Mutational analysis of an antibody Fv against a GyrI-like protein

The target was a GyrI-like domain-containing protein from Bacillaceae, possibly one domain of a longer chain. Its binding site comprised a helical stretch from W20 to E32, another from E98 to K113, and neighbouring strands and loops bearing V56, F61, F124 and H137. All structures and outcomes reported here were computed, and they remain plausible predictions that no experiment has checked.

Target sequence: MEIIKLEPFCIVGMKVVCDWRGLSVEMPKAWEEIRNRVMEIENLESNEFYDICLRVQGEEFTQLVGCRVFEINDVPPGMTGVLIPAASYAYFHHLRPENEIADSFGKLHGWVKEQGYTVDPTDFKIQKSSHPQEDGHHLYLRIQNI

Starting Fv: VH: QVQLQESGPGLVKPSETLSLTCTVSGGSIDGFFWAWGWIRQPPGKGLEWIGSIIFSGISAYNPSLKSRVTISVDTSKNQFSLKMNSMTAADTAVYYCARDNDLWFTSPIPGDPGQFDYWGQGTLVTVSS VL: QSALTQPPSVSGAPGQRVAISCTGSSANIGTRFGVHWYQQLPRTAPKLLIYGAKYRNSGVPDRFSGSQSGTSASLVITGLQPEDEADYFCQSLDSSNSGDVFGTGTKVTVL

Backbone model:
């Protein structure tokens, strides 16, 4: 586990806005749609998929499932282009089965506290996955200054 | 290893409020990636989901119970709690707390939400006058 | 739907195959949600056995397998052993109320 800084990057993908229990219904739909429609995205930087928590505000979650692009240009219908600003993250490369990813995020969160930092509760998660999933999952928790 | 333990009274009078607490050890409750649930089982019968909560206090409830149930979380004590008002004999059951592996962000496999991977041992609550 | 339908009991001799059905509706099993299966030994809490219709939880022997089709799911135990005698429950998310629904439960008896 380590702390890293990510430079700004651009994502094009499916935005989901709903309450907590709505995520269980809408996120699988968003994943299926982005996987079927990735060929529509211009300026793809890689074929890796990102799941990003853009915001938690009250009971509302805003998620983005998409692909990294060199620049946001012609965005396909129903998709959103977003610039992710530079920030510092706690990072872990998860190589175990997908149903254990939440355990890894929990351990990473505990490790952040041990390092004397806090996780940003309003913009707190990036998950990157290869397609096909050959390199496991890259887990990022955005950290705040302490 | 994550462990859950229920605590609270085993006997409640009709019309009174049940109050149960689940203590989590071997892991932190204040992670974004977990939901914490209450499930009950009447003697000799099946399982019924009561409700779930995440660390921020956002909760979801079984619609048939929602009007009389409140779930809360205390991250400083690593605990979450159940209050159920207006208890009746029909509410006599073993009450379990459990961790929900919230997979909305972790799996491209359709239909994986709501898996309860760790359970407490359960506590019998009897509603009797 | 207040519960998923399971047979009340199934039985088999040691070494045999048993199958447990779980029947729901288009609001739960018939959607994108995988069915989960729990084993409950006498006087103990349930334990997660199968998740996402077919994936075994850590430490679960490969004689346990799951499948899902249409509005139904199935748990199969091959090479039945005495320690498999327990109650088994299926579970799914119900999209109509964004809540969890459990099956009625099946007692497996080893003869």
């Amino acid at each position: 586990m380590e702390i890293i800084k990510l430079e700004p990057f651009c994502i094009v993908g499916m935005k989901v806005v709903c309450d907590w229990r709505g995520l269980s219904v809408e996120m699988p739909k968003a994943w299926e749609e982005i996987r079927n429609r990735v060929m529509e995205i211009e300026n793809l930087e890689s074929n890796e998929f990102y799941d990003i928590c853009l915001r938690v505000q009250g009971e509302e979650f805003t998620q983005l499932v998409g692909c990294r692009v060199f620049e946001i240009n012609d965005v396909p219908p129903g998709m959103t282009g977003v610039l992710i600003p530079a920030a510092s993250y706690a990072y872990f490369h998860h190589l175990r089965p997908e149903n254990e990813i939440a355990d890894s995020f929990g351990k990473l969160h505990g490790w952040v506290k041990e390092q004397g930092y806090t996780v940003d509760p309003t913009d707190f998660k990036i998950q990157k996955s290869s397609h096909p999933q050959e390199d496991g999952h890259h887990l990022y928790l955005r950290i705040q200054n302490i | 290893q994550v462990q859950l333990q229920e605590s609270g009274p085993g006997l409640v009078k009709p019309s009174e409020t049940l109050s149960l607490t689940c203590t989590v050890s071997g892991g932190s409750i204040d992670g974004f990636f977990w939901a914490w649930g209450w499930i009950r089982q009447p003697p000799g019968k099946g399982l019924e989901w009561i409700g779930s909560i995440i660390f921020s206090g956002i909760s979801a409830y079984n619609p048939s119970l929602k009007s009389r149930v409140t779930i809360s979380v205390d991250t400083s004590k690593n605990q979450f709690s159940l209050k159920m008002n207006s208890m009746t004999a029909a509410d006599t059951a073993v009450y379990y707390c459990a961790r929900d592996n919230d997979l909305w962000f972790t799996s491209p496999i359709p239909g994986d939400p709501g898996q309860f991977d760790y359970w407490g041992q359960g506590t019998l609550v009897t509603v009797s006058s | 739907q207040s519960a998923l339908t399971q047979p009340p009991s199934v039985s088999g001799a040691p070494g045999q195959r048993v199958a447990i059905s779980c029947t729901g509706s288009s609001a739960n099993i018939g959607t994108r949600f995988g069915v989960h299966w729990y084993q409950q030994l006498p006087r103990t809490a349930p334990k997660l056995l199968i998740y996402g219709a077919k994936y075994r939880n850590s430490g679960v022997p490969d004689r346990f397998s799951g499948s899902q089709s249409g509005t139904s799911a199935s748990l199969v135990i091959t090479g039945l052993q005495p320690e498999d005698e327990a109650d088994y429950f299926c579970q799914s998310l119900d999209s109509s109320n964004s809540g969890d629904v459990f099956g009625t439960g099946t007692k497996v008896t080893v003869l």

Each chain is numbered sequentially. Antibody residues are marked heavy or light, and unmarked residues belong to the target. Each variant was made from, and compared with, the best design up to that point, called the working design.

The first variant, combining heavy A60->F, light Y51->L and light S98->G, was predicted to bind more weakly. Heavy A60 had rested against W20 and R21, while light Y51 and the backbone of light S98 had hydrogen-bonded to N99 and R21, respectively. No reliable pose emerged, but phenylalanine may have crowded the interface, and leucine lacks tyrosine's hydroxyl.

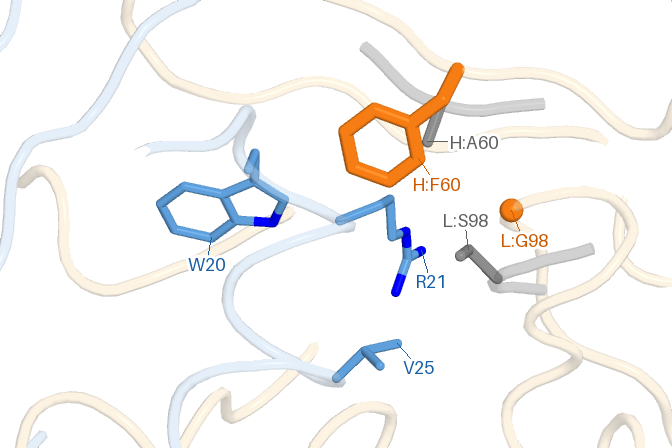
Heavy A60->F and light S98->G near W20, R21 and V25, with old side chains gray, new ones orange and target residues blue. Throughout, dashed lines are the polar contacts of just the one model drawn; a bond that most other predictions lack is treated as absent in the text.

For heavy G31->A, heavy N101->V and light L93->I, the predicted effect was negative. Heavy G31 and light L93 had only grazed the target, whereas heavy N101 had hydrogen-bonded to the backbone of N99. Valine's side chain cannot make that bond, although the variant's pose was too uncertain to establish a cause.

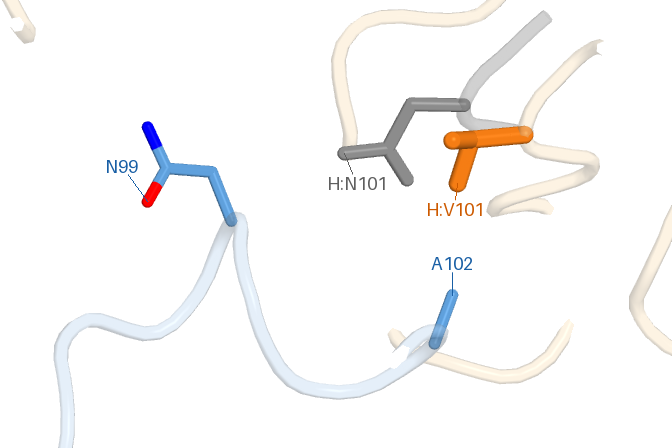
Heavy N101->V beside N99 and A102.

Heavy F105->D alone gave a poorer predicted binder. The ring in CDR-H3 had lain against K125. Aspartate might in principle pair with lysine, but no dependable pose was found, suggesting that the ring's packing mattered more than a complementary charge.

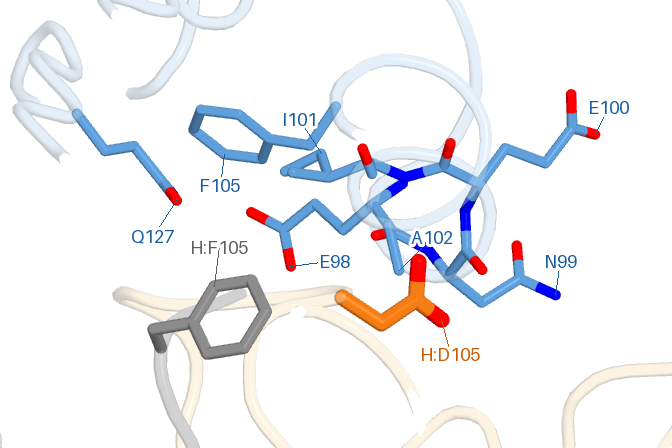
Heavy F105->D laid onto the earlier design's pose, near I101, A102 and Q127.

With heavy F33->V and heavy A60->Y, the Fv was predicted to bind much more weakly. Heavy F33 had contacted A102, F105, K125 and L141, a spread that valine could hardly cover, and tyrosine again placed a ring where alanine had met W20 and R21. The new contacts could not be assigned, and either mutation could have been responsible.

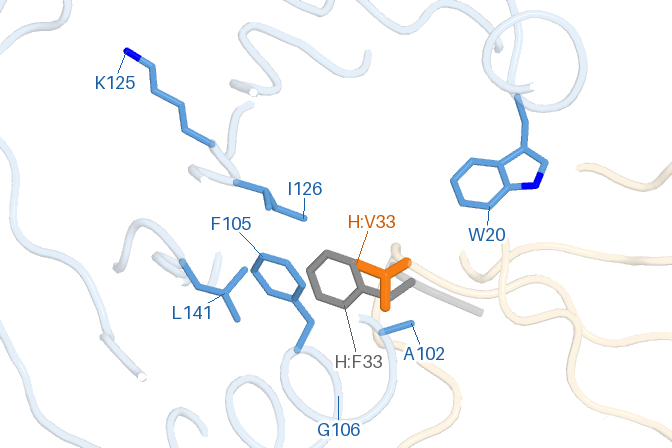
Heavy F33->V among A102, F105, K125 and L141.

Pairing heavy S52->Y with heavy F105->M had a negative predicted effect. The serine had just brushed W20, perhaps with little room for a ring, and methionine offered K125 a flexible chain in place of a flat surface. This pose also remained unresolved.

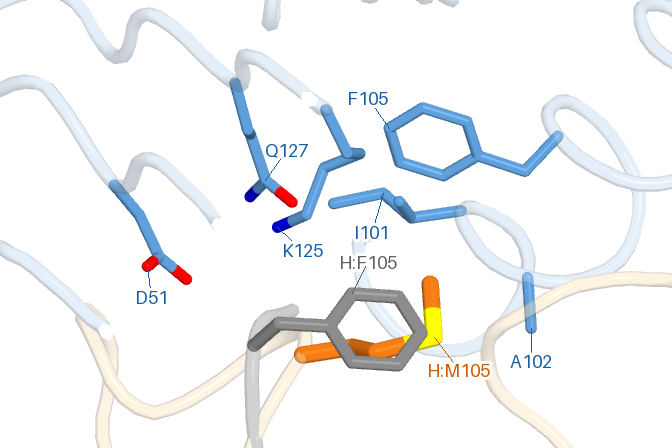
Heavy F105->M near I101, K125 and Q127.

Heavy F32->Y, heavy D102->V and heavy Q115->S produced a far poorer predicted binder. Heavy F32 had packed against F61 and F124, where a hydroxyl might be difficult to bury. Heavy D102 had skimmed W20 and S24, and heavy Q115 had no persistent contact. Without a trustworthy pose, the cause stayed open.

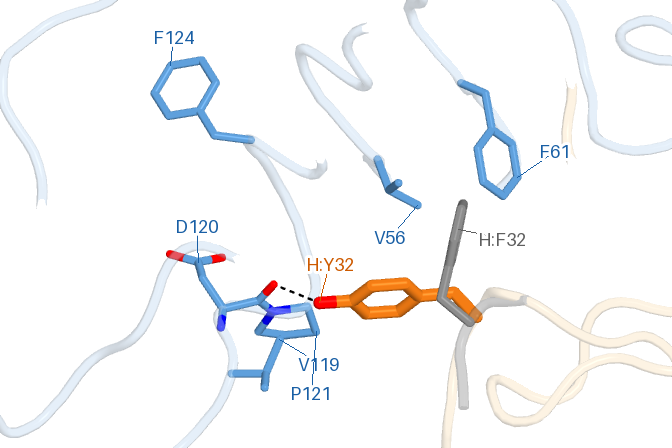
Heavy F32->Y near V56, F61 and F124.

The variant carrying heavy D30->E, heavy D112->N and light R32->Y was predicted to bind more tightly and became the working design. Heavy E30 kept the salt bridge to K113, and heavy N112 came just within reach of E98. Light Y32 still lay on P28 and K29 but replaced arginine's salt bridge to E32 with packing and a hydrogen bond, perhaps a better fit beside the positive K29. Elsewhere, heavy F32 reached V56 and heavy S107 hydrogen-bonded to E98. The three contributions were not separated.

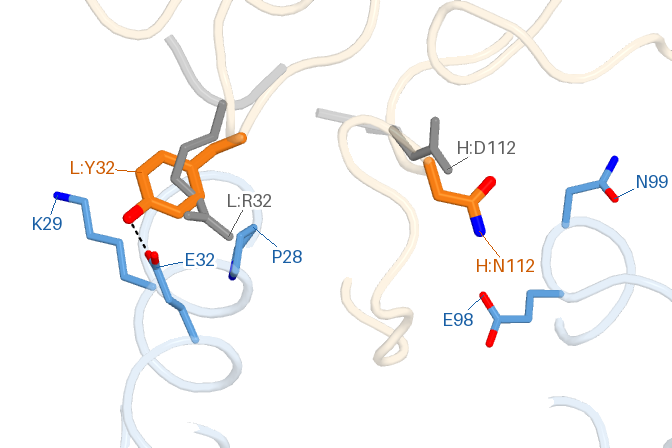
Light R32->Y and heavy D112->N with P28, K29, E32 and E98.

The predicted effect of heavy F33->E with light Y32->N was negative. Glutamate still touched A102 and F105 but lost L141, and it brought a charge to a nonpolar patch. The shorter asparagine kept none of tyrosine's contacts with P28, K29 and E32. Both rings had probably supplied useful packing.

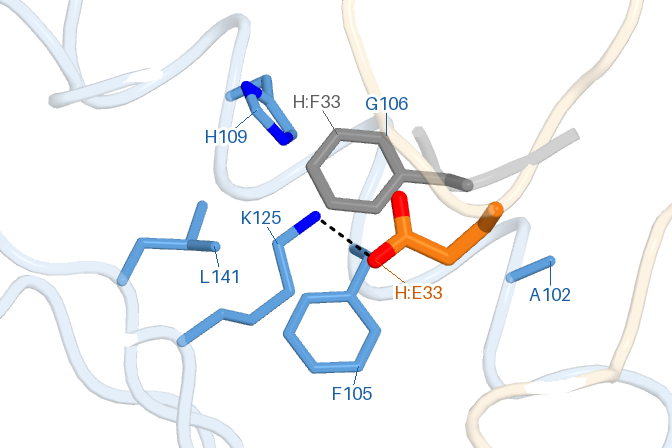
Heavy F33->E near A102, F105 and L141.

Heavy W34->F yielded a better predicted binder and was carried forward. Tryptophan had rested on A102 and G106, whereas phenylalanine rested on A102 and D103. With no other mutation involved, the smaller ring appeared to sit more comfortably against this helix.

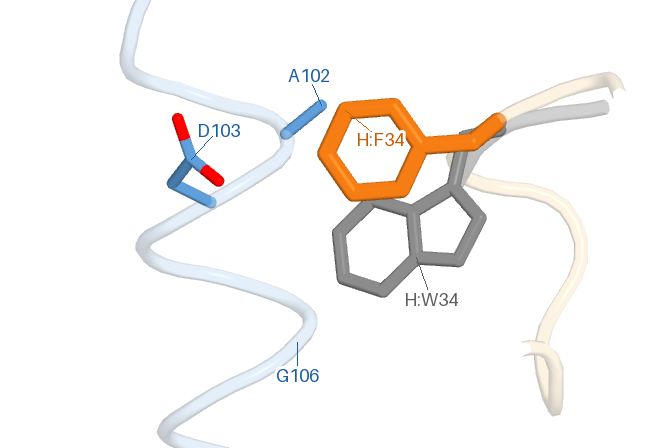
Heavy W34->F beside A102, D103 and G106.

Heavy D102->F left predicted binding essentially unchanged and was not retained. A hydrogen bond to W20 gave way to packing against the same residue. Light L93 gained contact with S24, while heavy I58 lost F61 and heavy F105 lost a backbone hydrogen bond to K125, so gains and losses may have cancelled.

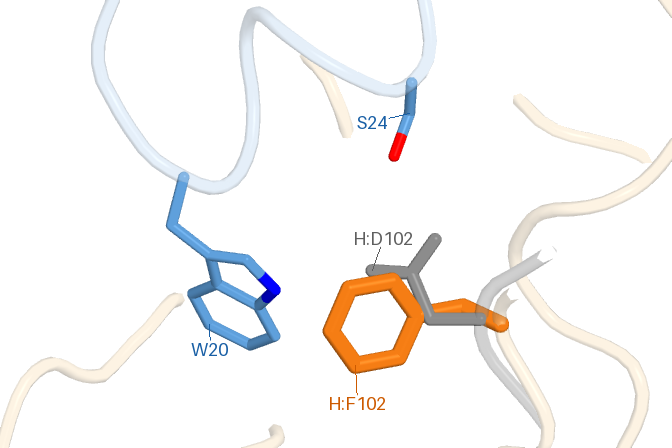
Heavy D102->F near W20 and S24.

Together, heavy I58->L and light S98->L were predicted to tighten binding, and both entered the working design. Heavy L58 met W20, E59 and F61, as isoleucine had. Light S98 had by then only grazed R21, whereas leucine packed against it and formed a backbone hydrogen bond. That closer contact was a plausible, though not isolated, source of the gain, which came despite a lost hydrogen bond between heavy D102 and W20.

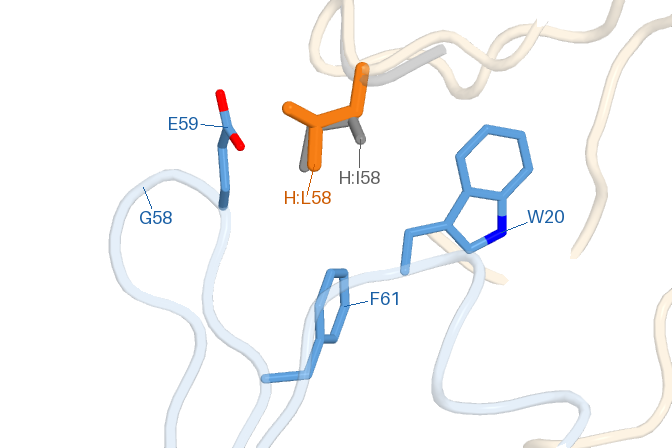
Heavy I58->L among W20, E59 and F61.

Heavy L58->M made little predicted difference, and leucine was kept. Methionine preserved the contacts with W20, E59 and F61, suggesting that this CDR-H2 position tolerated different nonpolar chains of similar size.

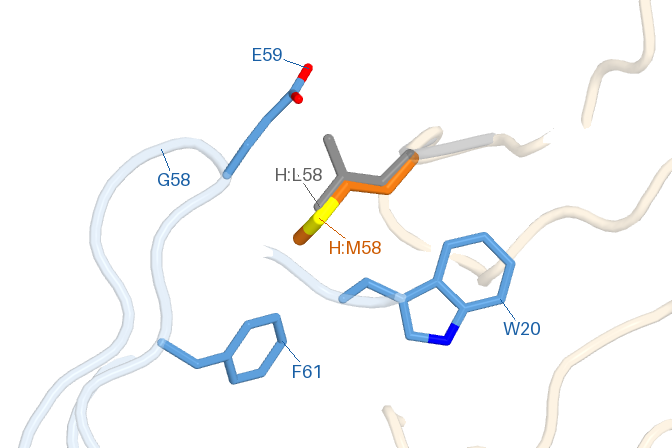
Heavy L58->M among W20, E59 and F61.

Combining heavy L103->E, light L98->I and light D100->E gave a poorer predicted binder. Heavy E103 still lay against N99, light I98 kept both interactions with R21, and light E100 retained the salt bridge to R21. The contacts did not explain the decline, though the new charge at heavy 103 may have been costly to bury.

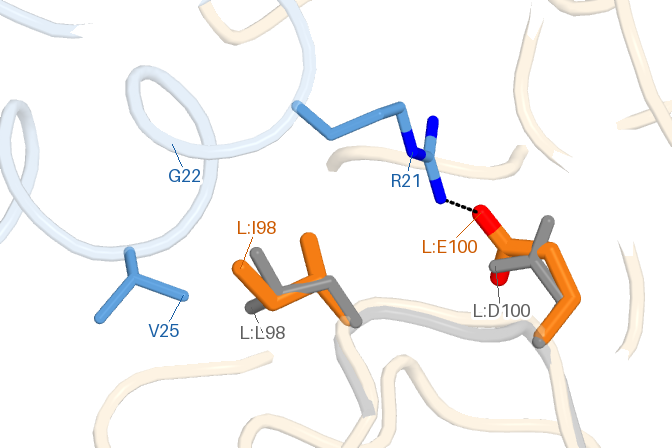
Light L98->I and light D100->E near R21, G22 and V25.

With light L98->W alone, the Fv was predicted to bind more weakly. Tryptophan maintained the packing and backbone hydrogen bond at R21 and also reached G22 and V25. Broader contact was thus no guarantee of improvement, possibly because the large ring fitted awkwardly against the helix.

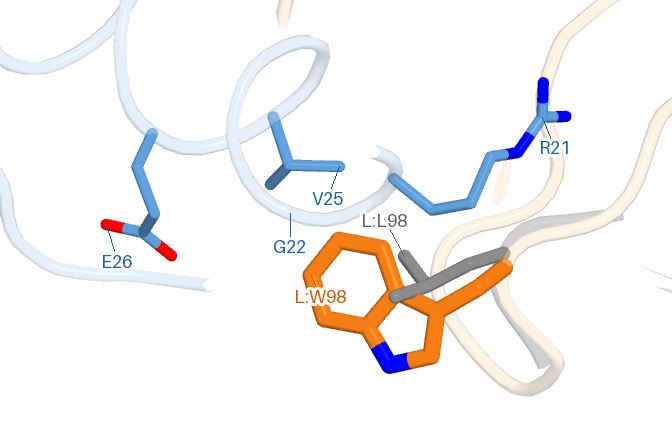
Light L98->W near R21, G22 and V25.

For heavy F33->Y with heavy S107->F, the predicted effect was positive, and the pair was adopted. Tyrosine kept phenylalanine's contacts with F105, G106, H109 and L141, added F124 and hydrogen-bonded to H109. Its hydroxyl seemed suited to a nonpolar patch bordered by histidine. Heavy F107 exchanged serine's hydrogen bond to E98 for packing against H137, and either mutation might have supplied the gain.

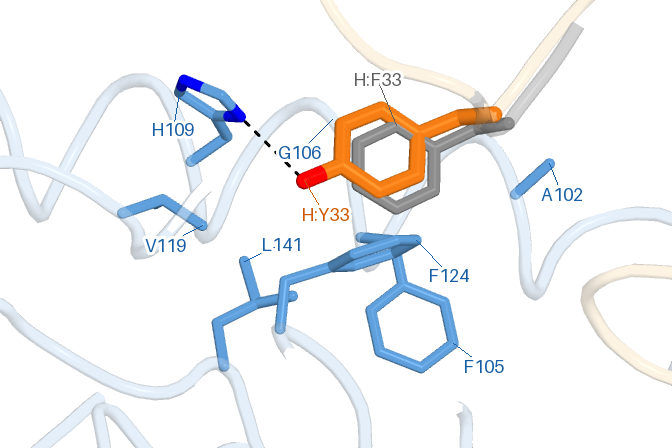
Heavy F33->Y among F105, H109, F124 and L141.

Heavy F32->M with heavy D100->E was a poorer predicted binder. Methionine held V56 and F61 but lost phenylalanine's contact with F124. Glutamate formed a salt bridge with R21, which aspartate had scarcely reached. The lost aromatic packing may have outweighed that ion pair.

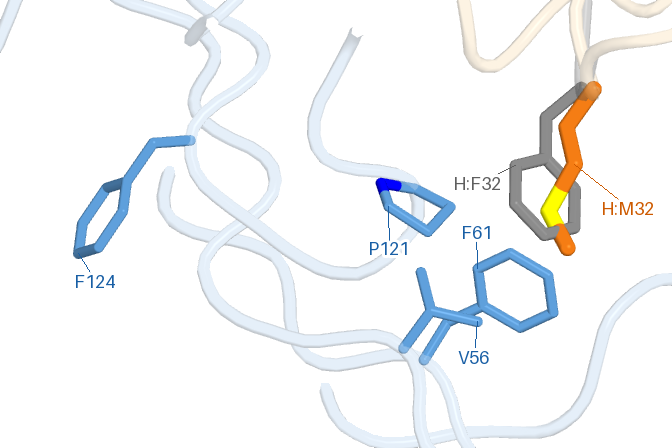
Heavy F32->M near V56, F61 and F124.

Heavy Y33->V with heavy L58->H was predicted to bind far more weakly. Valine touched only A102 and F105, giving up G106, F124, L141 and the hydrogen bond to H109, while heavy F32 lost V56 and F61. Histidine kept W20 and E59, reached F61 and hydrogen-bonded to the backbone of G58. The loss of CDR-H1 packing was therefore the likelier cause.

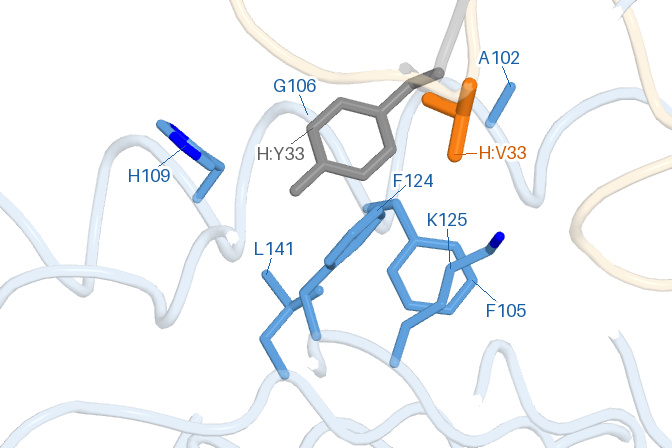
Heavy Y33->V near A102, F105, H109 and L141.

The best design overall carried heavy D30->E, F33->Y, W34->F, I58->L, S107->F and D112->N, together with light R32->Y and S98->L. It had a confidently modelled interface and was predicted to bind much more tightly than the starting Fv.

Final Fv: VH: QVQLQESGPGLVKPSETLSLTCTVSGGSIEGFYFAWGWIRQPPGKGLEWIGSIIFSGLSAYNPSLKSRVTISVDTSKNQFSLKMNSMTAADTAVYYCARDNDLWFTFPIPGNPGQFDYWGQGTLVTVSS VL: QSALTQPPSVSGAPGQRVAISCTGSSANIGTYFGVHWYQQLPRTAPKLLIYGAKYRNSGVPDRFSGSQSGTSASLVITGLQPEDEADYFCQSLDSSNLGDVFGTGTKVTVL

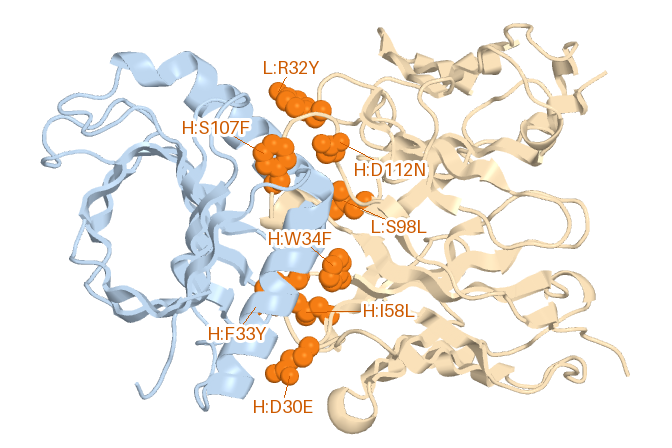
The final complex, with the target pale blue, the binder pale orange and side chains that differ from the start as orange spheres.

Overall, the predictions favored an aromatic core in CDR-H1: phenylalanine at heavy 32 against V56, F61 and F124, tyrosine at heavy 33 reaching H109, and phenylalanine rather than tryptophan at heavy 34. They also favored rings at heavy 105 against K125, heavy 107 against H137 and light 32 over P28 and K29, with medium-sized nonpolar chains at heavy 58 beside W20 and light 98 beside R21. Around these, the best design held salt bridges from heavy E30 to K113, heavy R99 to D103 and light D100 to R21, and hydrogen bonds from heavy N101 and light Y51 to N99.

The predictions disfavored aspartate at heavy 105 and tryptophan at light 98. They also argued against small or charged residues at heavy 33 and rings at heavy 60, although those were tested only alongside other mutations. Side chains that matched the local surface appeared to matter more than added bulk or additional ion pairs.